# Editing a minibinder against a lipoate--protein ligase family protein

The target, a lipoate--protein ligase family protein from an Acidimicrobiia bacterium: MTVPVRRLAGRAGELHAIDPWAPRDHAAATGAEVWVLTASRPAVVLGSRQDMSTIDLAACDRVGIDVTRRRSGGGMVLVEPQQMTWIDVLVPAGDHRWHADVPASMRWCGERWRRALAVVGFDDAGVAEEAPMSCGPLSSLVCFAGVGHGEVVTADGAKLVGISQRRTRDGCRFQCAVHHRWRPDVLAPLLAVGHRADAAALDTVAVATIEATSADDLGTSLAAALDAE

The starting binder, 80 residues long: MEKYEPVEVILEDEEGDIQTYKFSNFRRMKVESPDYELSLRAEDGKLYVSDDNGESLAEIDVSERGKVVKLKNGVTVELR

In silico complex, binder last:
Amino acid sequence: MTVPVRRLAGRAGELHAIDPWAPRDHAAATGAEVWVLTASRPAVVLGSRQDMSTIDLAACDRVGIDVTRRRSGGGMVLVEPQQMTWIDVLVPAGDHRWHADVPASMRWCGERWRRALAVVGFDDAGVAEEAPMSCGPLSSLVCFAGVGHGEVVTADGAKLVGISQRRTRDGCRFQCAVHHRWRPDVLAPLLAVGHRADAAALDTVAVATIEATSADDLGTSLAAALDAE
Amino acid sequence: MEKYEPVEVILEDEEGDIQTYKFSNFRRMKVESPDYELSLRAEDGKLYVSDDNGESLAEIDVSERGKVVKLKNGVTVELR
């Protein structure tokens, strides 16, 4: 009936390891849900296909930043508590919101975000639907350095909501991120030495942000957008 | 011109990750999955599957609905 909002906290690796479709420490998802996820420590989250050699593990350890890998594609994301909002959207395969077609599912998710953002006062959001911005080495390395189909951008093309997904026969987990502050100053020194040119380029990436106080209700607003269809 | 019913291309790996694409009116699609990346091309009634280097992995006649082809990387491709 009403899409629930769950609030979960833990290390980023623990949160990514939750299987929403199988019983464990949490009830299995039986309908669409919104999860508001709070990392207990800062983390660099690598995409499912990214090589661990892209990150300087010793540097991460020295500054207390976890390194983990998610089961969805794309580039790395810096997850800092209070500097970004991490929300997952879960759609089980039997839910009426389910889209089998991958591009359609991404556009659907992005549109839900656009609506939720409008509710919290951010009216400048659009869904990237046509010819997604091209990828290059930087966008393959860092999630927010490029825009994929269905992701959310501002009118001037800055990436606002990053969205990746993992799909199985049981459903889809969309993993979504919004920055309150873009922190290339934190991420750049954590990249492996072979990526120093990429690190320098991060300062030029157009990343849109929203105020943390405006984001407090994003989980609820997103759940309401799912209810409205 | 001759018409054909839309083709759904379903890709599933051994981890249970599954991707579906509708190919009725397009010629090219990039498939991104947690553990692999492939290119799909539909041309002249055939589906061509290649890796990110352009190496051919499969050619499937789209008239063979229900056919399942297993690629060398463990991914299965089904046409519906």
């Amino acid at each position: 009936m009403t899409v629930p909002v769950r609030r979960l906290a833990g290390r980023a690796g623990e949160l990514h390891a939750i299987d929403p479709w199988a019983p464990r420490d949490h009830a299995a998802a039986t309908g669409a849900e919104v999860w508001v996820l709070t990392a207990s420590r800062p983390a660099v989250v690598l995409g499912s296909r990214q090589d661990m050699s892209t990150i300087d593990l010793a540097a991460c350890d020295r500054v207390g930043i976890d390194v983990t890998r998610r089961r969805s594609g794309g580039g790395m994301v810096l997850v800092e508590p209070q500097q970004m909002t991490w929300i997952d959207v879960l759609v089980p395969a039997g839910d009426h919101r389910w889209h089998a077609d991958v591009p359609a599912s991404m556009r659907w998710c992005g549109e839900r975000w656009r609506r939720a953002l409008a509710v919290v006062g951010f009216d400048d959001a659009g869904v990237a639907e046509e010819a997604p911005m091209s990828c290059g080495p930087l966008s393959s390395l860092v999630c927010f350095a490029g825009v994929g189909h269905g992701e959310v951008v501002t009118a001037d093309g800055a990436k606002l909501v990053g969205i990746s997904q993992r799909r199985t026969r049981d459903g889809c987990r969309f993993q979504c991120a919004v920055h309150h502050r873009w922190r290339p100053d934190v991420l750049a020194p954590l990249l492996a030495v072979g990526h120093r040119a990429d690190a320098a380029a991060l300062d030029t990436v157009a990343v849109a942000t929203i105020e943390a106080t405006s984001a407090d209700d994003l989980g609820t607003s997103l759940a309401a957008a799912l209810d409205a269809e | 011109m001759e018409k054909y019913e839309p083709v759904e291309v379903i890709l599933e790996d051994e981890e249970g990750d599954i991707q579906t694409y509708k190919f009725s009116n397009f010629r090219r699609m990039k498939v991104e999955s947690p553990d692999y990346e492939l290119s799909l091309r539909a041309e002249d009634g055939k589906l061509y599957v290649s890796d990110d280097n352009g190496e051919s992995l499969a050619e499937i006649d789209v008239s063979e609905r229900g056919k399942v082809v297993k690629l060398k990387n463990g991914v299965t491709v089904e046409l519906r």

The target site includes a strand running from Q165 to T168, the helical residues V102 and P103, and the loop residues R49, R71, G73, A100, D101 and R169. The binder starts with its second strand along this site.

Every structure and binding effect here is computed by a predictive model, not measured. Each trial edits the reference, meaning the best design so far.

## Trial 1: I to V at position 18, E to D at position 37

What follows from shortening two of the binder's strand residues?

Result: The variant ranks about level with the reference, which stays. V18 keeps the backbone hydrogen bond to target R167 but loses I18's packing against T168 and R169, while D37 gives up E37's salt bridge to target R49. The pose shifts: binder E12 and D17 lose their salt bridges, as E15 and D35 find target R166 and G73. These gains may offset the losses.

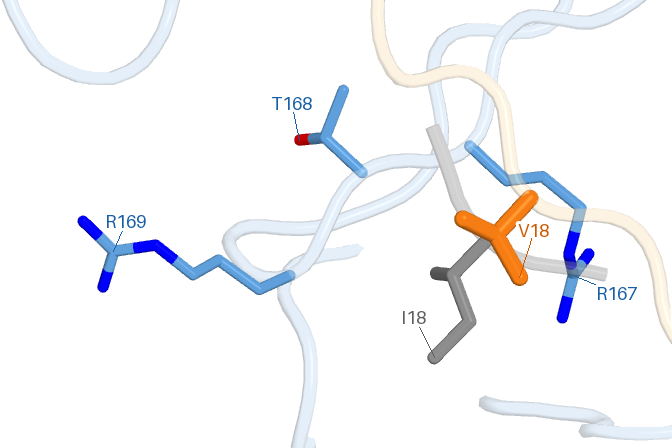
I to V at position 18 near R167, T168 and R169, with the old side chain gray, the new one orange and target residues blue. These views use one predicted model apiece and draw its polar contacts as dashes; the text goes by what most predictions agree on, which may be fewer bonds.

## Trial 2: E to D at position 12, K to F at position 22

How do a shorter acid in the first strand and an aromatic ring in the second fare?

Result: The variant is far inferior by the score, and the model cannot place it reliably. In the reference, E12 forms a salt bridge with target R169, and K22 hydrogen-bonds through backbone to target D101. Aspartate may fall short, or phenylalanine may suit its acidic neighbor poorly.

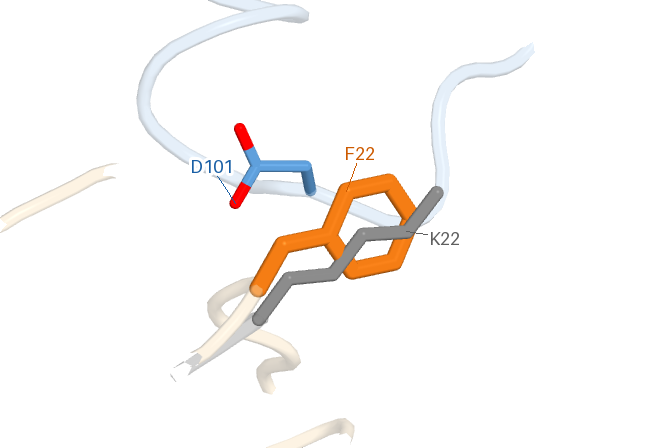
K to F at position 22, with target D101.

## Trial 3: I to E at position 18, P to D at position 34

Does an arginine-rich site welcome two more acids?

Result: The pair is predicted to impair binding severely, leaving no dependable pose. Binder I18 lies against target T168 and R169, while the loop residue P34 rests on R71 and R166, with a backbone hydrogen bond to S48. Added charge may not replace that fit.

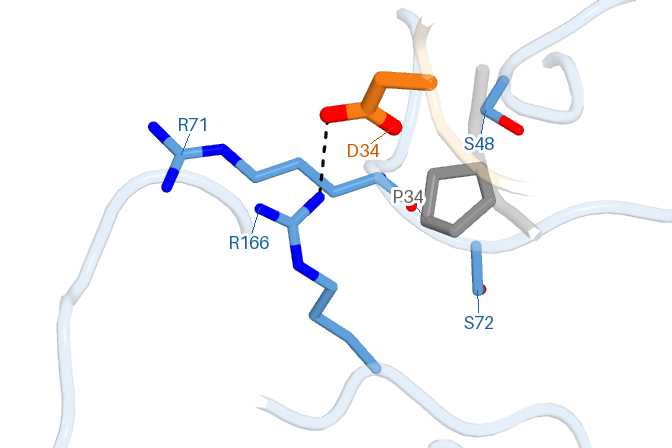
P to D at position 34, with target S48, R71 and R166.

## Trial 4: Y to H at position 21, D to F at position 52

What happens with a smaller ring on the second strand and a new one in a loop?

Result: The variant ranks much lower, and its placement is uncertain. Binder Y21 covers target V102 and P103, a nonpolar patch that the more polar histidine may cover poorly. D52 only grazes target R49, but its replacement also removes a negative charge, so either edit could matter.

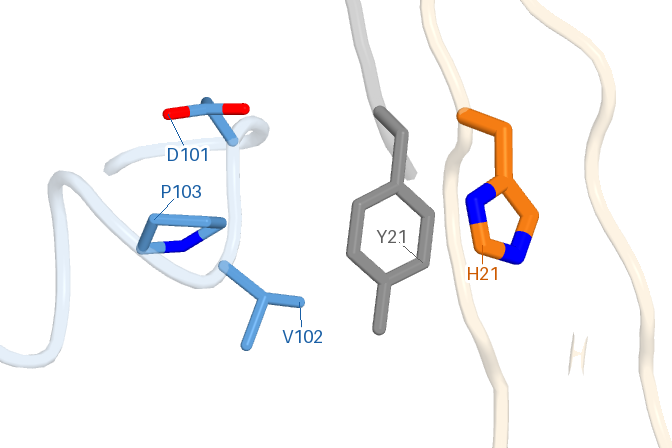
Y to H at position 21, with target D101, V102 and P103.

## Trial 5: Q to K at position 19, P to D at position 34

How does aspartate at 34 do alongside a lysine in the second strand?

Result: The modelled interface deteriorates sharply, with no trustworthy arrangement. Binder Q19 leans on target V102, and lysine brings positive charge toward an already positive site. Sharing D34 with trial 3 casts suspicion on the loss of proline, without isolating it.

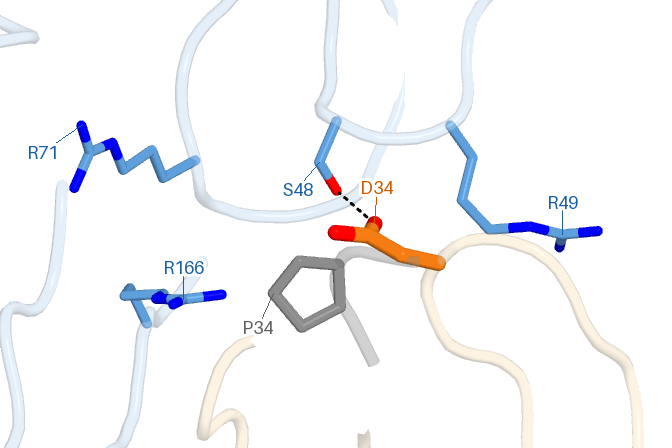
P to D at position 34, with target S48, R49, R71 and R166.

## Trial 6: T to Y at position 20, P to L at position 34

Can larger side chains serve at these two contact positions?

Result: The design ranks far lower and has no settled position. Binder T20 touches target A100 and shares a backbone hydrogen bond with V102, which tyrosine might crowd. Leucine keeps position 34 nonpolar but lacks the ring with which proline restrains a loop.

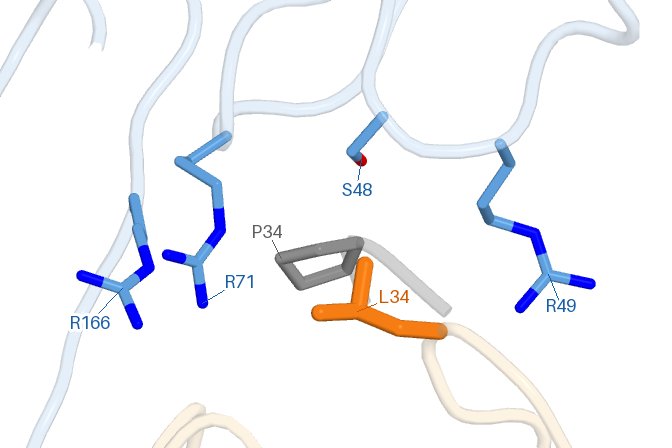
P to L at position 34, with target S48, R49, R71 and R166.

## Trial 7: D to W at position 17, D to V at position 35

What if a strand acid and a loop acid both turn hydrophobic?

Result: Predicted binding is greatly impaired, and no reliable complex emerges. In the reference, binder D17 forms salt bridges with target R71 and R166, and D35 with R71. Neither replacement can balance those charges, a plausible cause.

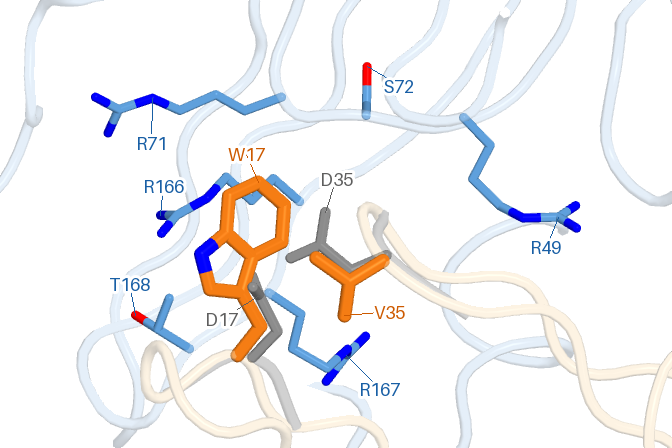
D to W at position 17 and D to V at position 35, with target R49, R71 and R166.

## Trial 8: E to K at position 15, D to M at position 35

How does the binder respond to reversing one loop charge and removing another?

Result: The variant is markedly inferior by the score, its pose unresolved. Binder E15 only brushes target R71, but a lysine there could repel that arginine just as methionine removes D35's salt bridge to it.

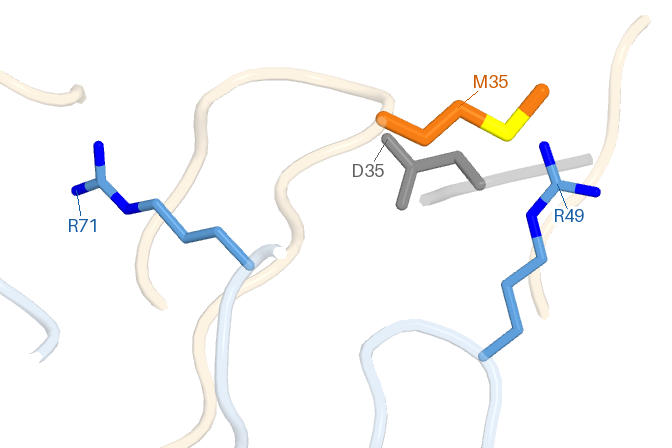
D to M at position 35, with target R49 and R71.

## Trial 9: E to Q at position 12, D to R at position 17

What comes of an amide in the first strand and an arginine in the second?

Result: The design ranks far below the reference and cannot be docked with confidence. Q12 lacks the charge E12 offers target R169, and binder R17 puts a like charge where D17 meets target R71 and R166. Repulsion is a reasonable inference.

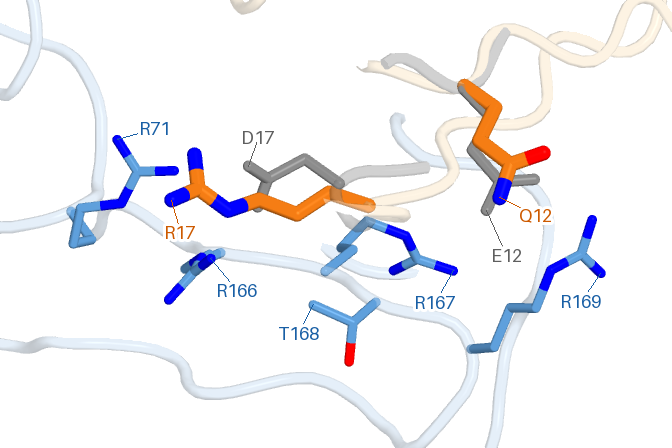
D to R at position 17 and E to Q at position 12, laid onto the earlier pose by target R71, R166 and R169.

## Trial 10: D to Q at position 17, P to A at position 34

Can a neutral amide and a small loop residue stand in here?

Result: The pair is predicted to impair binding. Q17 hydrogen-bonds to and lies against target R166, replacing D17's salt bridges, while A34 only skims the surface that P34 contacts. Binder D35 also loses its salt bridge to target R71. New contacts, including a salt bridge from binder R27 to target D101, apparently do not compensate.

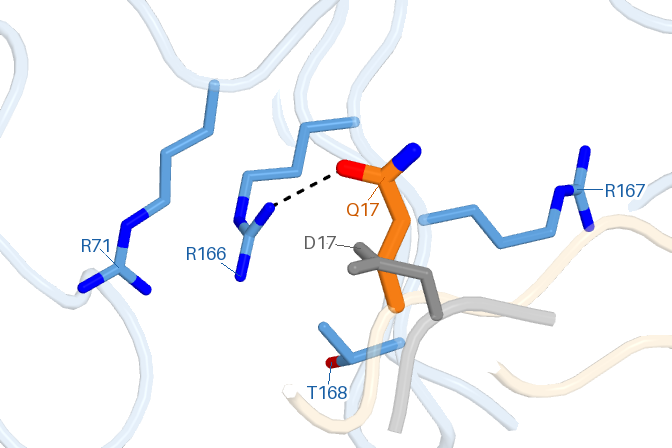
D to Q at position 17, with target R71 and R166.

## Trial 11: D to E at position 35, Y to F at position 36

What do an extra methylene and a missing hydroxyl do in this loop?

Result: The modelled interface deteriorates. E35 makes a backbone hydrogen bond with target R49 in place of D35's salt bridge to R71, while F36, like Y36, hardly reaches R49. Binder P34 loses its hold on target S48 and R71, and E37 its salt bridge to R49, suggesting that the loop sits differently.

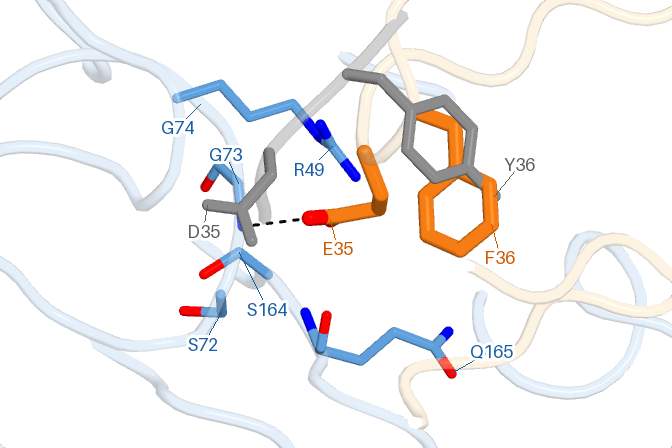
D to E at position 35 and Y to F at position 36, with the old binder laid onto the new pose by target R49 and G73.

## Trial 12: K to N at position 22, E to Y at position 37

How do asparagine in the second strand and tyrosine in the fourth compare?

Result: The variant ranks much lower. N22 retains the backbone hydrogen bond to target D101, but Y37 scarcely meets target R49, where E37 packs and forms a salt bridge. Trial 1 loses that bridge without a net cost, so the contacts do not explain so large a drop.

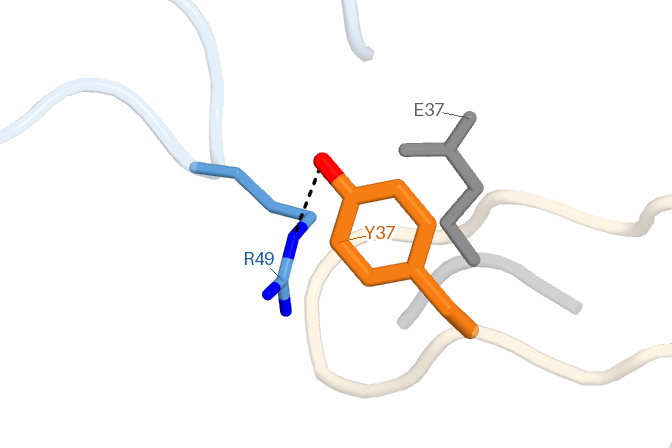
E to Y at position 37, with target R49.

## Trial 13: E to G at position 37, S to T at position 63

What if position 37 has no side chain and a loop serine gains a methyl group?

Result: The pair is predicted to improve binding, and this variant becomes the reference. G37 keeps only a glancing contact with target R49, and position 63 has no stable target contact before or after. Binder I18, T20 and P34 lose contacts with target T168, A100 and S48, respectively. The gain is not explained by these changes, nor assignable to one edit.

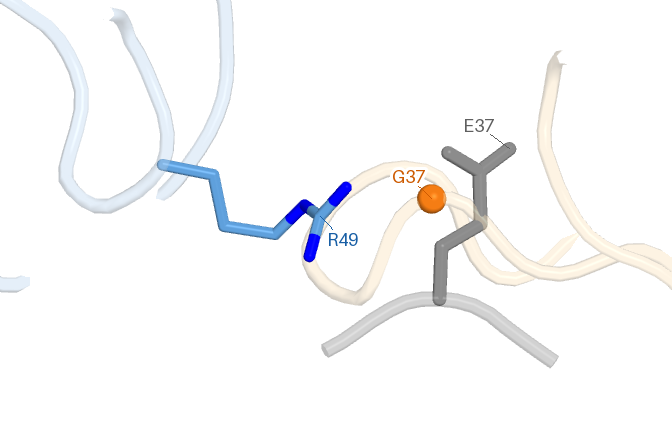
E to G at position 37, with target R49.

## Trial 14: I to E at position 18, Y to S at position 21

With G37 and T63 carried forward, can the second strand become more polar?

Result: The design is far inferior by the score, with no credible pose. Glutamate replaces binder I18's nonpolar surface beside target R169, and serine is probably too small to cover target V102 and P103 as Y21 does.

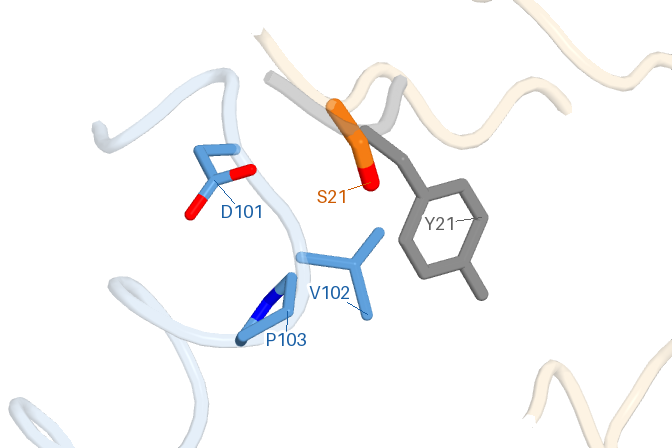
Y to S at position 21, laid onto the earlier pose by target V102 and P103.

## Trial 15: E to A at position 15, D to T at position 17

What happens when two nearby acids become small and neutral?

Result: The modelled interface deteriorates greatly. A15 preserves the backbone hydrogen bond that E15 makes with target R166 in this reference. T17 hydrogen-bonds to and nestles against R166, which D17 here only grazes, and binder I18 and T20 regain packing. Since contacts increase, lost attraction to the target's arginines is a possible explanation.

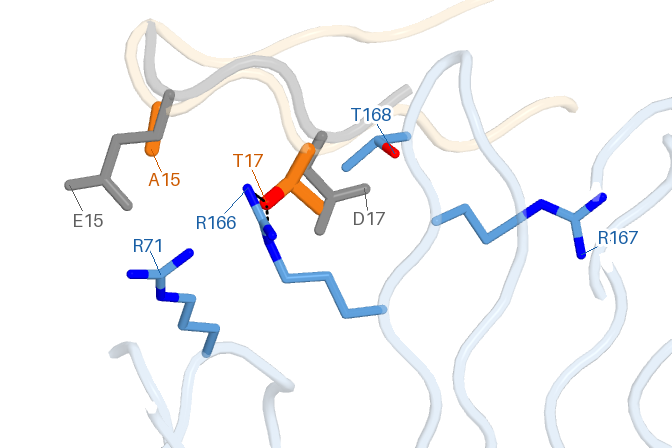
D to T at position 17 and E to A at position 15, with target R71 and R166.

## Trial 16: Y to I at position 21, G to D at position 37

How do a branched hydrophobe at 21 and an acid at 37 perform?

Result: The variant ranks far lower, its position on the target uncertain. Isoleucine may not match Y21's broad contact with target V102 and P103. G37 hardly meets target R49, and aspartate there is tolerated in trial 1, so I21 is the likelier cause, though the backgrounds differ.

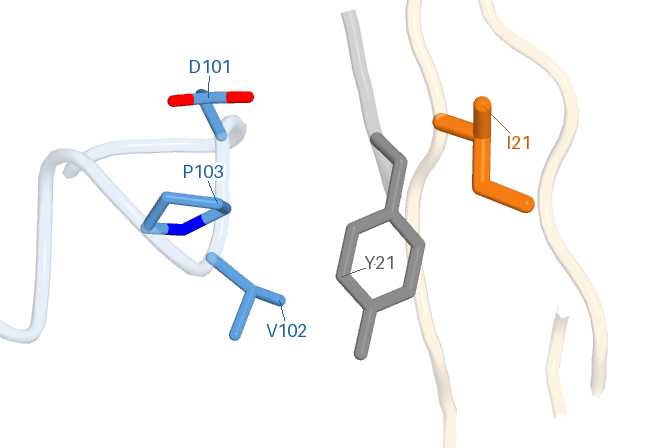
Y to I at position 21, with target V102 and P103.

## Trial 17: I to V at position 18, Y to F at position 36

What do two previously tried edits do together on this reference?

Result: The variant is superior by the score and becomes the reference. V18 keeps the backbone hydrogen bond to target R167 while shedding I18's contact with R169, and F36 stays at the fringe of target R49. These contacts offer no clear reason. Neither edit comes with a gain in trial 1 or 11, so context appears to matter.

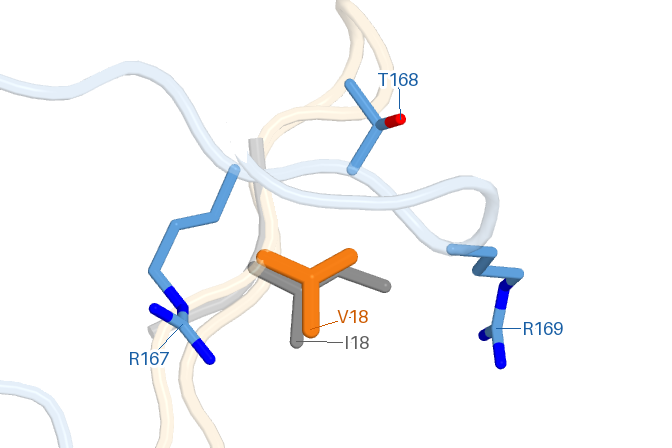
I to V at position 18, with target R167, T168 and R169.

## The final design

The best design overall comes from trial 17 and carries V18, F36, G37 and T63. It ranks far above the start, with a confidently predicted interface.

Its sequence: MEKYEPVEVILEDEEGDVQTYKFSNFRRMKVESPDFGLSLRAEDGKLYVSDDNGESLAEIDVTERGKVVKLKNGVTVELR

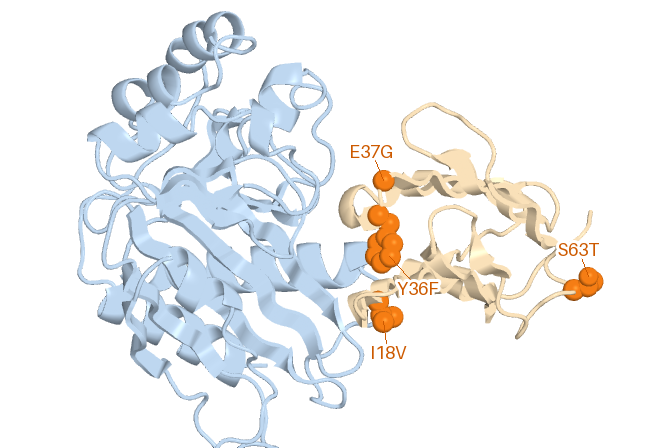
The final complex, with the target pale blue, the binder pale orange and side chains that differ from the start as orange spheres.

## What this target wants

The predictions favor a binder whose second strand carries the interface. V18, T20 and K22 make backbone hydrogen bonds with target R167, V102 and D101, while Q19 and Y21 rest on V102, with Y21 also covering P103. Valine or isoleucine suits position 18, and tyrosine suits 21.

They also favor acids facing the target's arginines. In the final model, binder E12 pairs with R169, E15 with R71, D17 with R71 and R166, and D52 with R49, while D35 hydrogen-bonds to the backbone of target G73. Position 37 needs no acid and does well as glycine.

The modelled results argue against neutralizing or reversing the acids at 12, 15, 17 and 35, placing glutamate at 18, or replacing Y21 or P34. Because every trial pairs two edits, these preferences for individual positions remain inferences.